How can a binder cover a patch of greasy side chains when charged ones lie all around it? That is the problem posed by this largely helical site on a DUF721 domain-containing protein from an Acidobacteriota bacterium, where leucines, a methionine and a tryptophan sit among acids and lysines. The binder is a nanobody, with three loops (CDR1, CDR2 and CDR3) on a supporting framework.

Target sequence, possibly one domain of the protein: MKSVGSVLSQFLDRIASDEEIALIFLSELWPQIVGKDLASKSRPLALRDKRLLLTVPSEIWAKELTQLREMLVHAVNKHWDLSLIEKIDFEVRT

Starting nanobody: QVQLVESGGGLVQPGRSLRLSCAASGYSGVFDLMAWYRQAPGKQRELVASIFINGIIYYADSVKGRFTISRDNGKNTVYLQMNSLKPEDTAVYYCNVFGNLYWGQGTQVTVSS

Predicted starting complex, target first:
């Protein structure tokens, strides 16, 4: 029977090594990671090669979130204590 | 709407400290993200530091280790303690919250010998 520490380590290894799984958890936990206000204007769409693509509702919100890009990278990586993403891109979807 | 009033700027010598304050009003809740920005002449406004309600803090590399952001949720107020000031910190400093399109007048910080 595996210990709790072994199960957690395997879980974090899986998130770090599989971007499809990482995207699922980023999407499910998005408000907890970036707060309710930012999450109301952004949603994870894709993750590839440590680039996270967010949908946003308009160019106005894309511009505002662009100013916060480095903070968002920090918040995502801090949540997992991993180097999960390096860059964030935005796509406007109404 | 949300109103932001920055204060605490001034003219100081290099190596000195200043403490900025920003009171936000016109909102009945507690802001999730509060942040300090700065704009030097001829440059675009840049994020200096931000603080989430859950305590997560971000600093730009240029100020990390010298500046400290904090907030008082009861007053919807964000602070910026600026230590070891350098001439390149000279700028107008603004606070803002996520989702607010209106900026205050800012507070001028000038670091010069």
């Amino acid at each position: 029977m595996k210990s709790v520490g072994s199960v957690l380590s395997q879980f974090l290894d899986r998130i770090a090594s599989d971007e499809e799984i990482a995207l699922i958890f980023l999407s499910e936990l998005w408000p907890q990671i970036v707060g309710k206000d930012l999450a109301s204007k952004s949603r994870p769409l894709a993750l590839r090669d440590k680039r996270l693509l967010l949908t946003v509702p308009s160019e106005i919100w894309a511009k505002e979130l662009t100013q916060l890009r480095e903070m968002l990278v920090h918040a995502v990586n801090k949540h997992w204590d991993l180097s999960l993403i390096e860059k964030i891109d935005f796509e406007v979807r109404t | 709407q949300v109103q932001l009033v920055e204060s605490g700027g001034g003219l100081v010598q290099p190596g000195r400290s200043l403490r900025l304050s920003c009171a936000a009003s016109g909102y009945s809740g507690v802001f999730d993200l509060m942040a300090w920005y700065r704009q030097a002449p001829g440059k675009q406004r840049e994020l200096v530091a931000s603080i989430f309600i859950n305590g997560i803090i971000y600093y730009a590399d240029s100020v990390k280790g010298r500046f400290t952001i904090s907030r008082d949720n009861g007053k919807n107020t964000v602070y910026l303690q600026m230590n070891s000031l350098k001439p390149e910190d000279t700028a107008v400093y603004y606070c803002n919250v996520f989702g607010n399109l209106y900026w205050g007048q800012g507070t001028q910080v000038t670091v010069s010998s």

Every structure and every effect on binding here is computed, not measured. Residues are numbered sequentially along each chain, not by an antibody scheme. Edits are always in the binder, and each variant is built on and compared with the working design, the best so far.

What does D32P do in CDR1, where Asp32 lies against target Gly35 and Asp37 and hydrogen-bonds to the backbone of Lys36 and Asp37?

Prediction: The variant is a far poorer predicted binder, with no reliable placement on the target. Proline removes the clash of charges with Asp37, but it has neither a polar side chain nor a backbone NH, and probably cannot maintain the local hydrogen bonding.

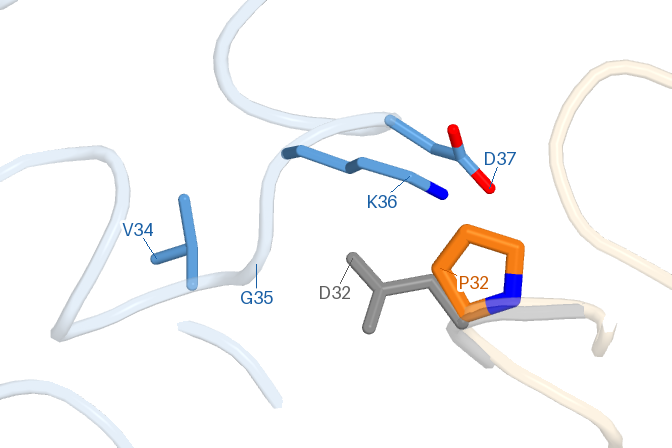
D32P overlaid on the earlier pose beside target Val34, Gly35, Lys36 and Asp37, with the old side chain gray, the new one orange and target residues blue. Each close-up shows one of several predicted models, with close polar atoms joined by dashes; a bond that most other predictions lack is treated as absent in the text.

What follows from V30Q, at a CDR1 valine with no lasting target contact?

Prediction: The two designs are about level by the score, so Val30 stays. Glutamine finds no partner either, which suggests that this position lies outside the interface.

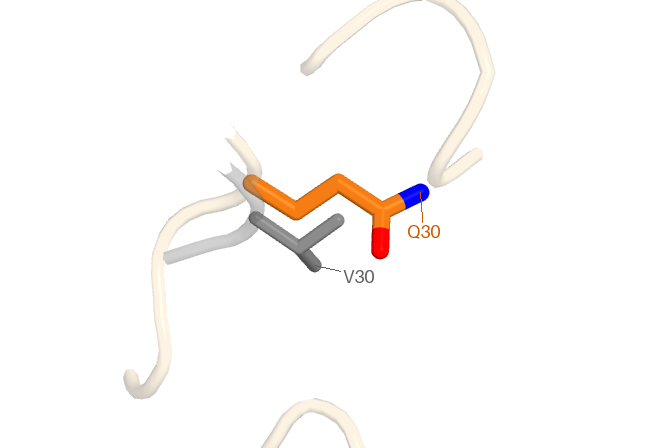
V30Q, with no target residue near enough to draw.

How does CDR3 take G99S/L101I, given that the Gly99 backbone hydrogen-bonds to target Glu64 and Leu101 rests on Ile60?

Prediction: This variant is inferior by the score. Ser99 only grazes target Trp61, the hydrogen bond is gone, and Ile101 has no stable partner. The loop seems to give up contacts without replacing them, though either edit could be responsible.

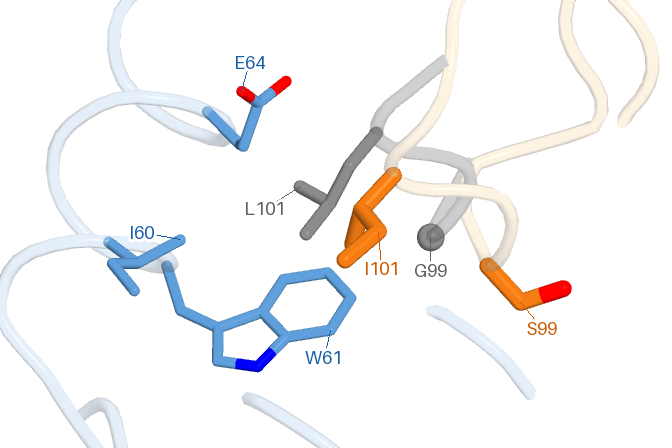
G99S/L101I near target Ile60, Trp61 and Glu64.

What about Y58R/L101V? In CDR2, Tyr58 hydrogen-bonds to target Glu70 and lies against Glu70, Met71 and His74, while Leu101 meets Ile60.

Prediction: The result is a much poorer predicted binder, and its position on the target is uncertain. Arginine could in principle pair with Glu70, but may be a poor substitute for a ring. Valine also shortens the reach toward Ile60, so the causes cannot be separated.

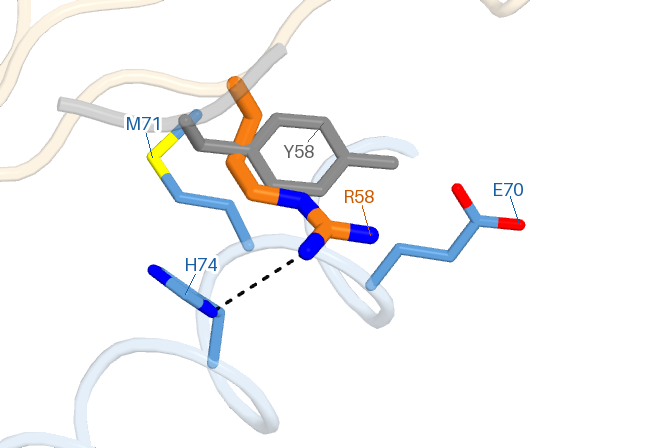
Y58R near target Glu70, Met71 and His74.

What happens with G99P, at the glycine whose backbone bonds to target Glu64?

Prediction: The variant is a better predicted binder and becomes the working design. The hydrogen bond disappears, but Pro99 meets target Asp37 and Trp61, and binder Leu101 now reaches Trp61 too. Framework Tyr37 and Leu47 gain target Leu68 and Met71, respectively. Proline probably stiffens the loop while offering a nonpolar ring to the tryptophan.

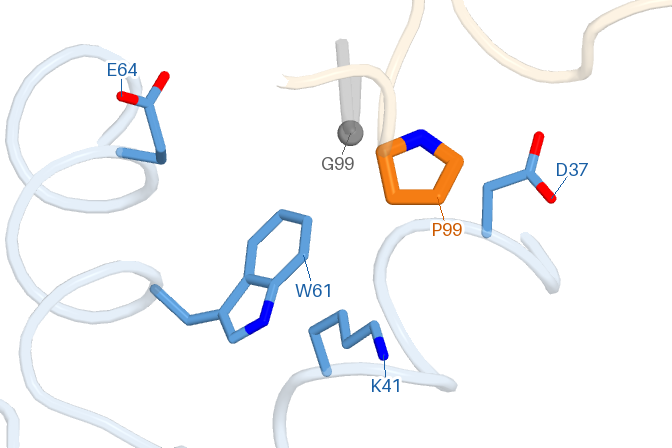
G99P among target Asp37, Lys41, Trp61 and Glu64.

How does L33F/F52I fare, when Leu33 in CDR1 touches target Leu38, and Phe52 in CDR2 touches Val34, Leu38 and Met71?

Prediction: It is superior by the score, and both edits are carried forward. Phe33 spans target Leu38, Leu68 and Met71, and its backbone hydrogen-bonds to Asp37. Ile52 keeps only Val34, while binder Asn54 gains a bond to the backbone of target Gln32. The ring may cover the hydrophobic patch better from position 33, but the gain belongs to the pair.

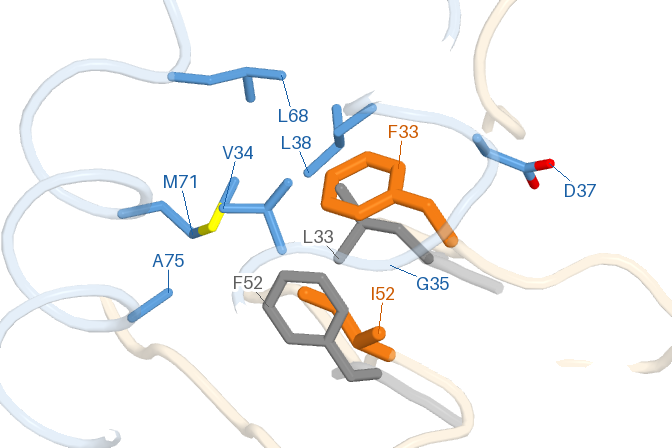
L33F/F52I with target Val34, Gly35, Asp37, Leu38, Leu68, Met71 and Ala75.

What comes of S50P/Y58H in CDR2, where Ser50 just brushes target Met71 and Tyr58 engages Glu70, Met71 and His74?

Prediction: This is a poorer predicted binder. Pro50 reaches target Leu68 and Met71, but binder Phe33 and Leu47 lose Met71, and Tyr37 loses Leu68. His58 keeps the Glu70 hydrogen bond yet misses His74. Proline may displace its neighbours, or the smaller ring may cover too little.

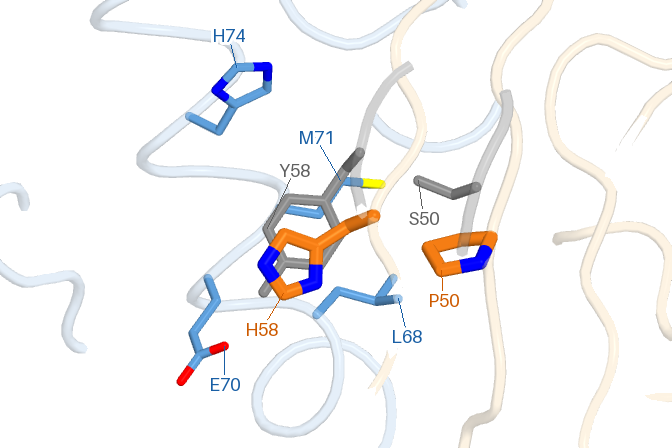
S50P/Y58H near target Leu68, Glu70, Met71 and His74.

What is the effect of I57S, at a CDR2 residue that hydrogen-bonds to target His74 through its backbone?

Prediction: By the score, the variant is far inferior. Ser57 loses that bond and has only a glancing contact with His74. Serine has the same backbone atoms, so the effect is presumably indirect: the branched isoleucine may hold this stretch in the shape the bond requires.

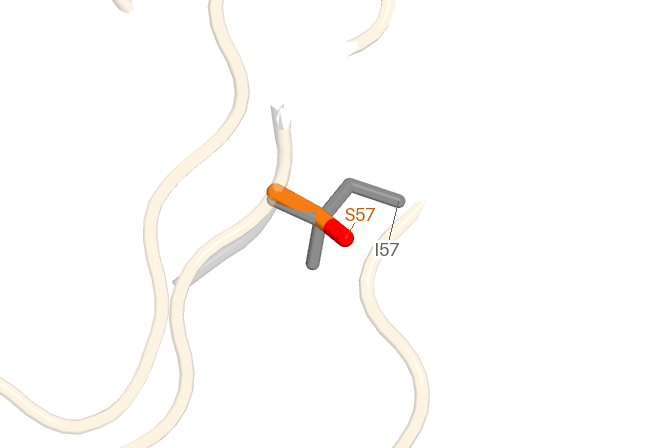
I57S, with no target residue close enough to appear.

How does Y58S/F98L compare? Tyr58 sits against target Glu70, Met71 and His74, and Phe98 in CDR3 against Asp37, Leu38, Lys41, Trp61 and Leu65.

Prediction: It is a far poorer predicted binder. Ser58 retains only Met71, Leu98 falls short of Lys41 and Leu65, and binder Ile57 loses its bond to target His74. Shrinking two aromatic residues likely leaves gaps at both, though their shares of the loss are unknown.

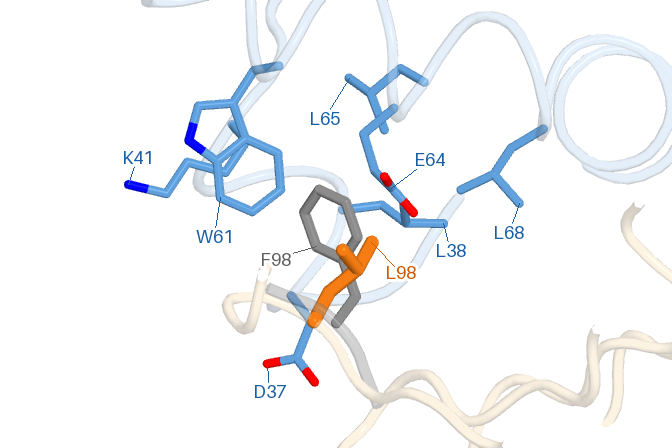
F98L among target Asp37, Leu38, Lys41, Trp61, Glu64, Leu65 and Leu68.

What does D32T bring, with Asp32 now touching target Gly35, Lys36 and Asp37 and hydrogen-bonding to the last two?

Prediction: The variant is greatly inferior by the score, and no dependable complex emerges. Threonine, like proline, removes the charge next to target Asp37 without benefit. Aspartate's carboxylate is probably worth more as a partner for the target backbone than it costs in repulsion.

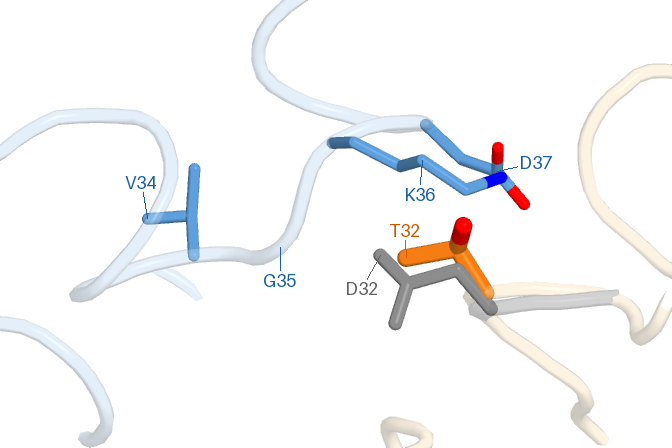
D32T overlaid on the earlier pose beside target Val34, Gly35, Lys36 and Asp37.

Where does F98Y/P99L lead, with Phe98 set among target Asp37, Leu38, Lys41, Trp61 and Leu65, and Pro99 currently against Lys41 and Trp61?

Prediction: It yields a much poorer predicted binder. Tyr98 keeps only Asp37, while Leu99 takes over Leu38, Trp61 and Leu65 and reaches Leu68. The loop appears to rearrange, perhaps because the hydroxyl is hard to bury, perhaps because proline's restraint is gone.

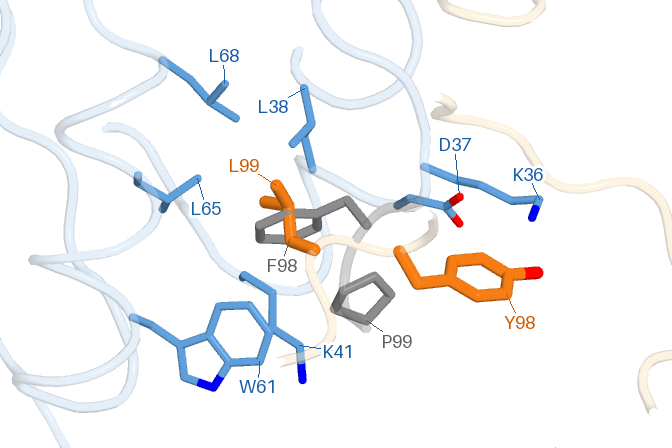
F98Y/P99L with target Lys36, Asp37, Leu38, Lys41, Trp61, Leu65 and Leu68.

What about F31V/S50R, given that Phe31 in CDR1 only skims target Asp37 and Ser50 only skims Met71?

Prediction: The variant is far inferior by the score and has no trustworthy binding position. Those faint contacts explain little. Arginine may force bulk and charge into the hydrophobic patch, or Phe31 may be supporting its own loop.

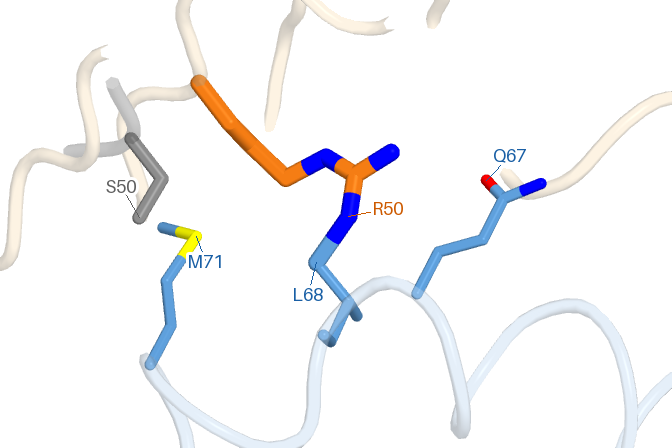
S50R near target Gln67, Leu68 and Met71.

What does F33V change, where Phe33 covers target Leu38, Leu68 and Met71 and bonds through its backbone to Asp37?

Prediction: This is a far poorer predicted binder. Val33 holds only Leu38, the hydrogen bond is lost, and framework Tyr37 and Leu47 part from target Leu68 and Met71. Valine is nonpolar too, so this single edit suggests that size and reach matter here.

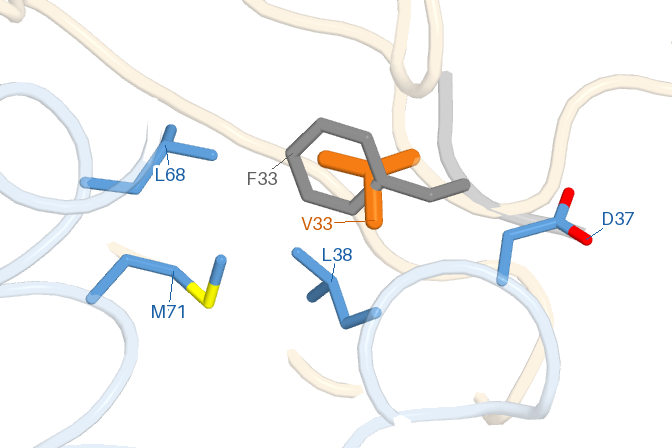
F33V with target Asp37, Leu38, Leu68 and Met71.

How does Y58K fare in place of the tyrosine that bonds to target Glu70 and lies along Met71 and His74?

Prediction: It is much inferior by the score, with no convincing fit to the target. Here position 58 changes alone, and a positive charge offered to Glu70 does not make up for tyrosine. The broad ring and its hydroxyl probably matter more.

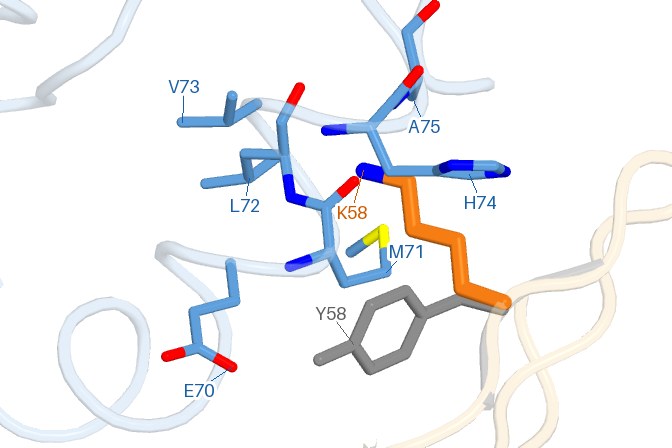
Y58K overlaid on the earlier pose near target Glu70, Met71, Leu72, Val73, His74 and Ala75.

What results from S50L/Y58M, replacing the serine at the edge of target Met71 and the tyrosine against Glu70, Met71 and His74?

Prediction: The variant is a far poorer predicted binder and cannot be placed with confidence. Methionine supplies neither ring nor hydroxyl, and leucine may crowd position 50. Hydrophobicity alone seems insufficient, though neither edit is isolated.

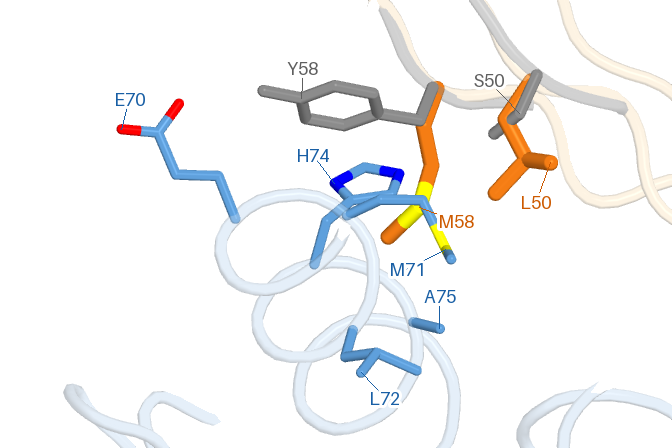
S50L/Y58M overlaid on the earlier pose near target Glu70, Met71, Leu72, His74 and Ala75.

What does I53S do, at a CDR2 isoleucine that makes no consistent target contact?

Prediction: The variant is a better predicted binder and becomes the working design. Ser53 has no regular partner either, and binder Asp32 loses its side-chain bond to the backbone of target Asp37. The contacts do not explain the gain, though a small polar residue may suit an exposed spot in the loop.

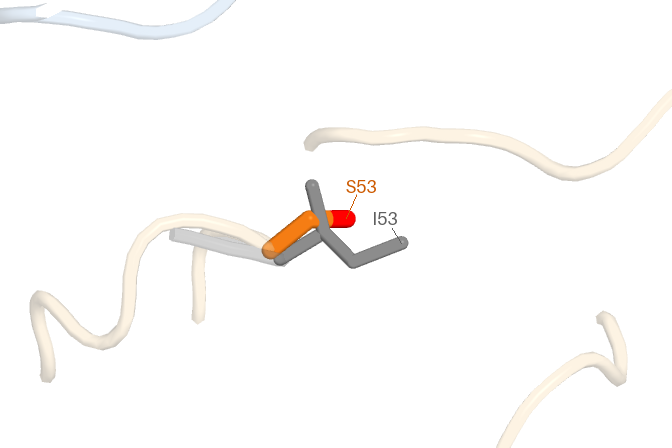
I53S, with no target residue within drawing distance.

The best design overall carries L33F/F52I/I53S/G99P. It is a far better predicted binder than the starting nanobody, and its interface is modelled with confidence.

Final nanobody: QVQLVESGGGLVQPGRSLRLSCAASGYSGVFDFMAWYRQAPGKQRELVASIISNGIIYYADSVKGRFTISRDNGKNTVYLQMNSLKPEDTAVYYCNVFPNLYWGQGTQVTVSS

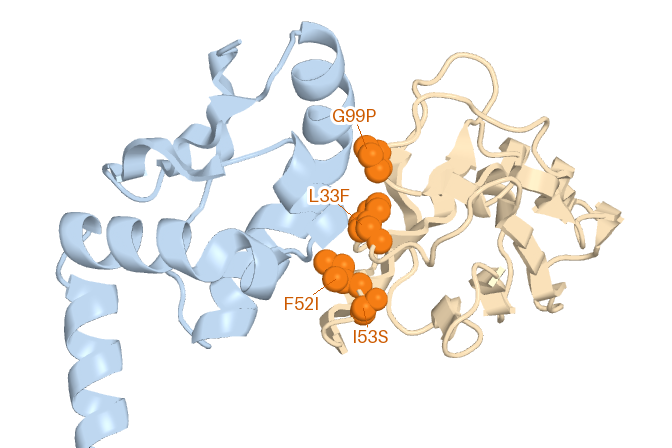
The whole final complex, with the target pale blue, the binder pale orange and side chains that differ from the start as orange spheres.

So what does this target want? The predictions favor a large aromatic at binder position 33 across target Leu38, Leu68 and Met71, flanked by Tyr37, Leu47 and Ile52. In CDR3 they favor Phe98 reaching target Leu38, Trp61 and Leu65, a compact, rigid Pro99 against Trp61, and Leu101 beside Ile60. Around this nonpolar centre, they favor Asp32 bonding to the backbone of target Lys36, Ile57 supporting a backbone bond to His74, and Tyr58 offering both a ring and a hydroxyl along Glu70, Met71 and His74. Position 53 does better with serine than isoleucine.

The predictions argue against shrinking Phe33 or Ile57, trading Tyr58 for a positive charge, or replacing Asp32 merely because another acid is near. Changes to Ser50, Phe98 and Leu101 also look best avoided, although that evidence comes only from paired edits.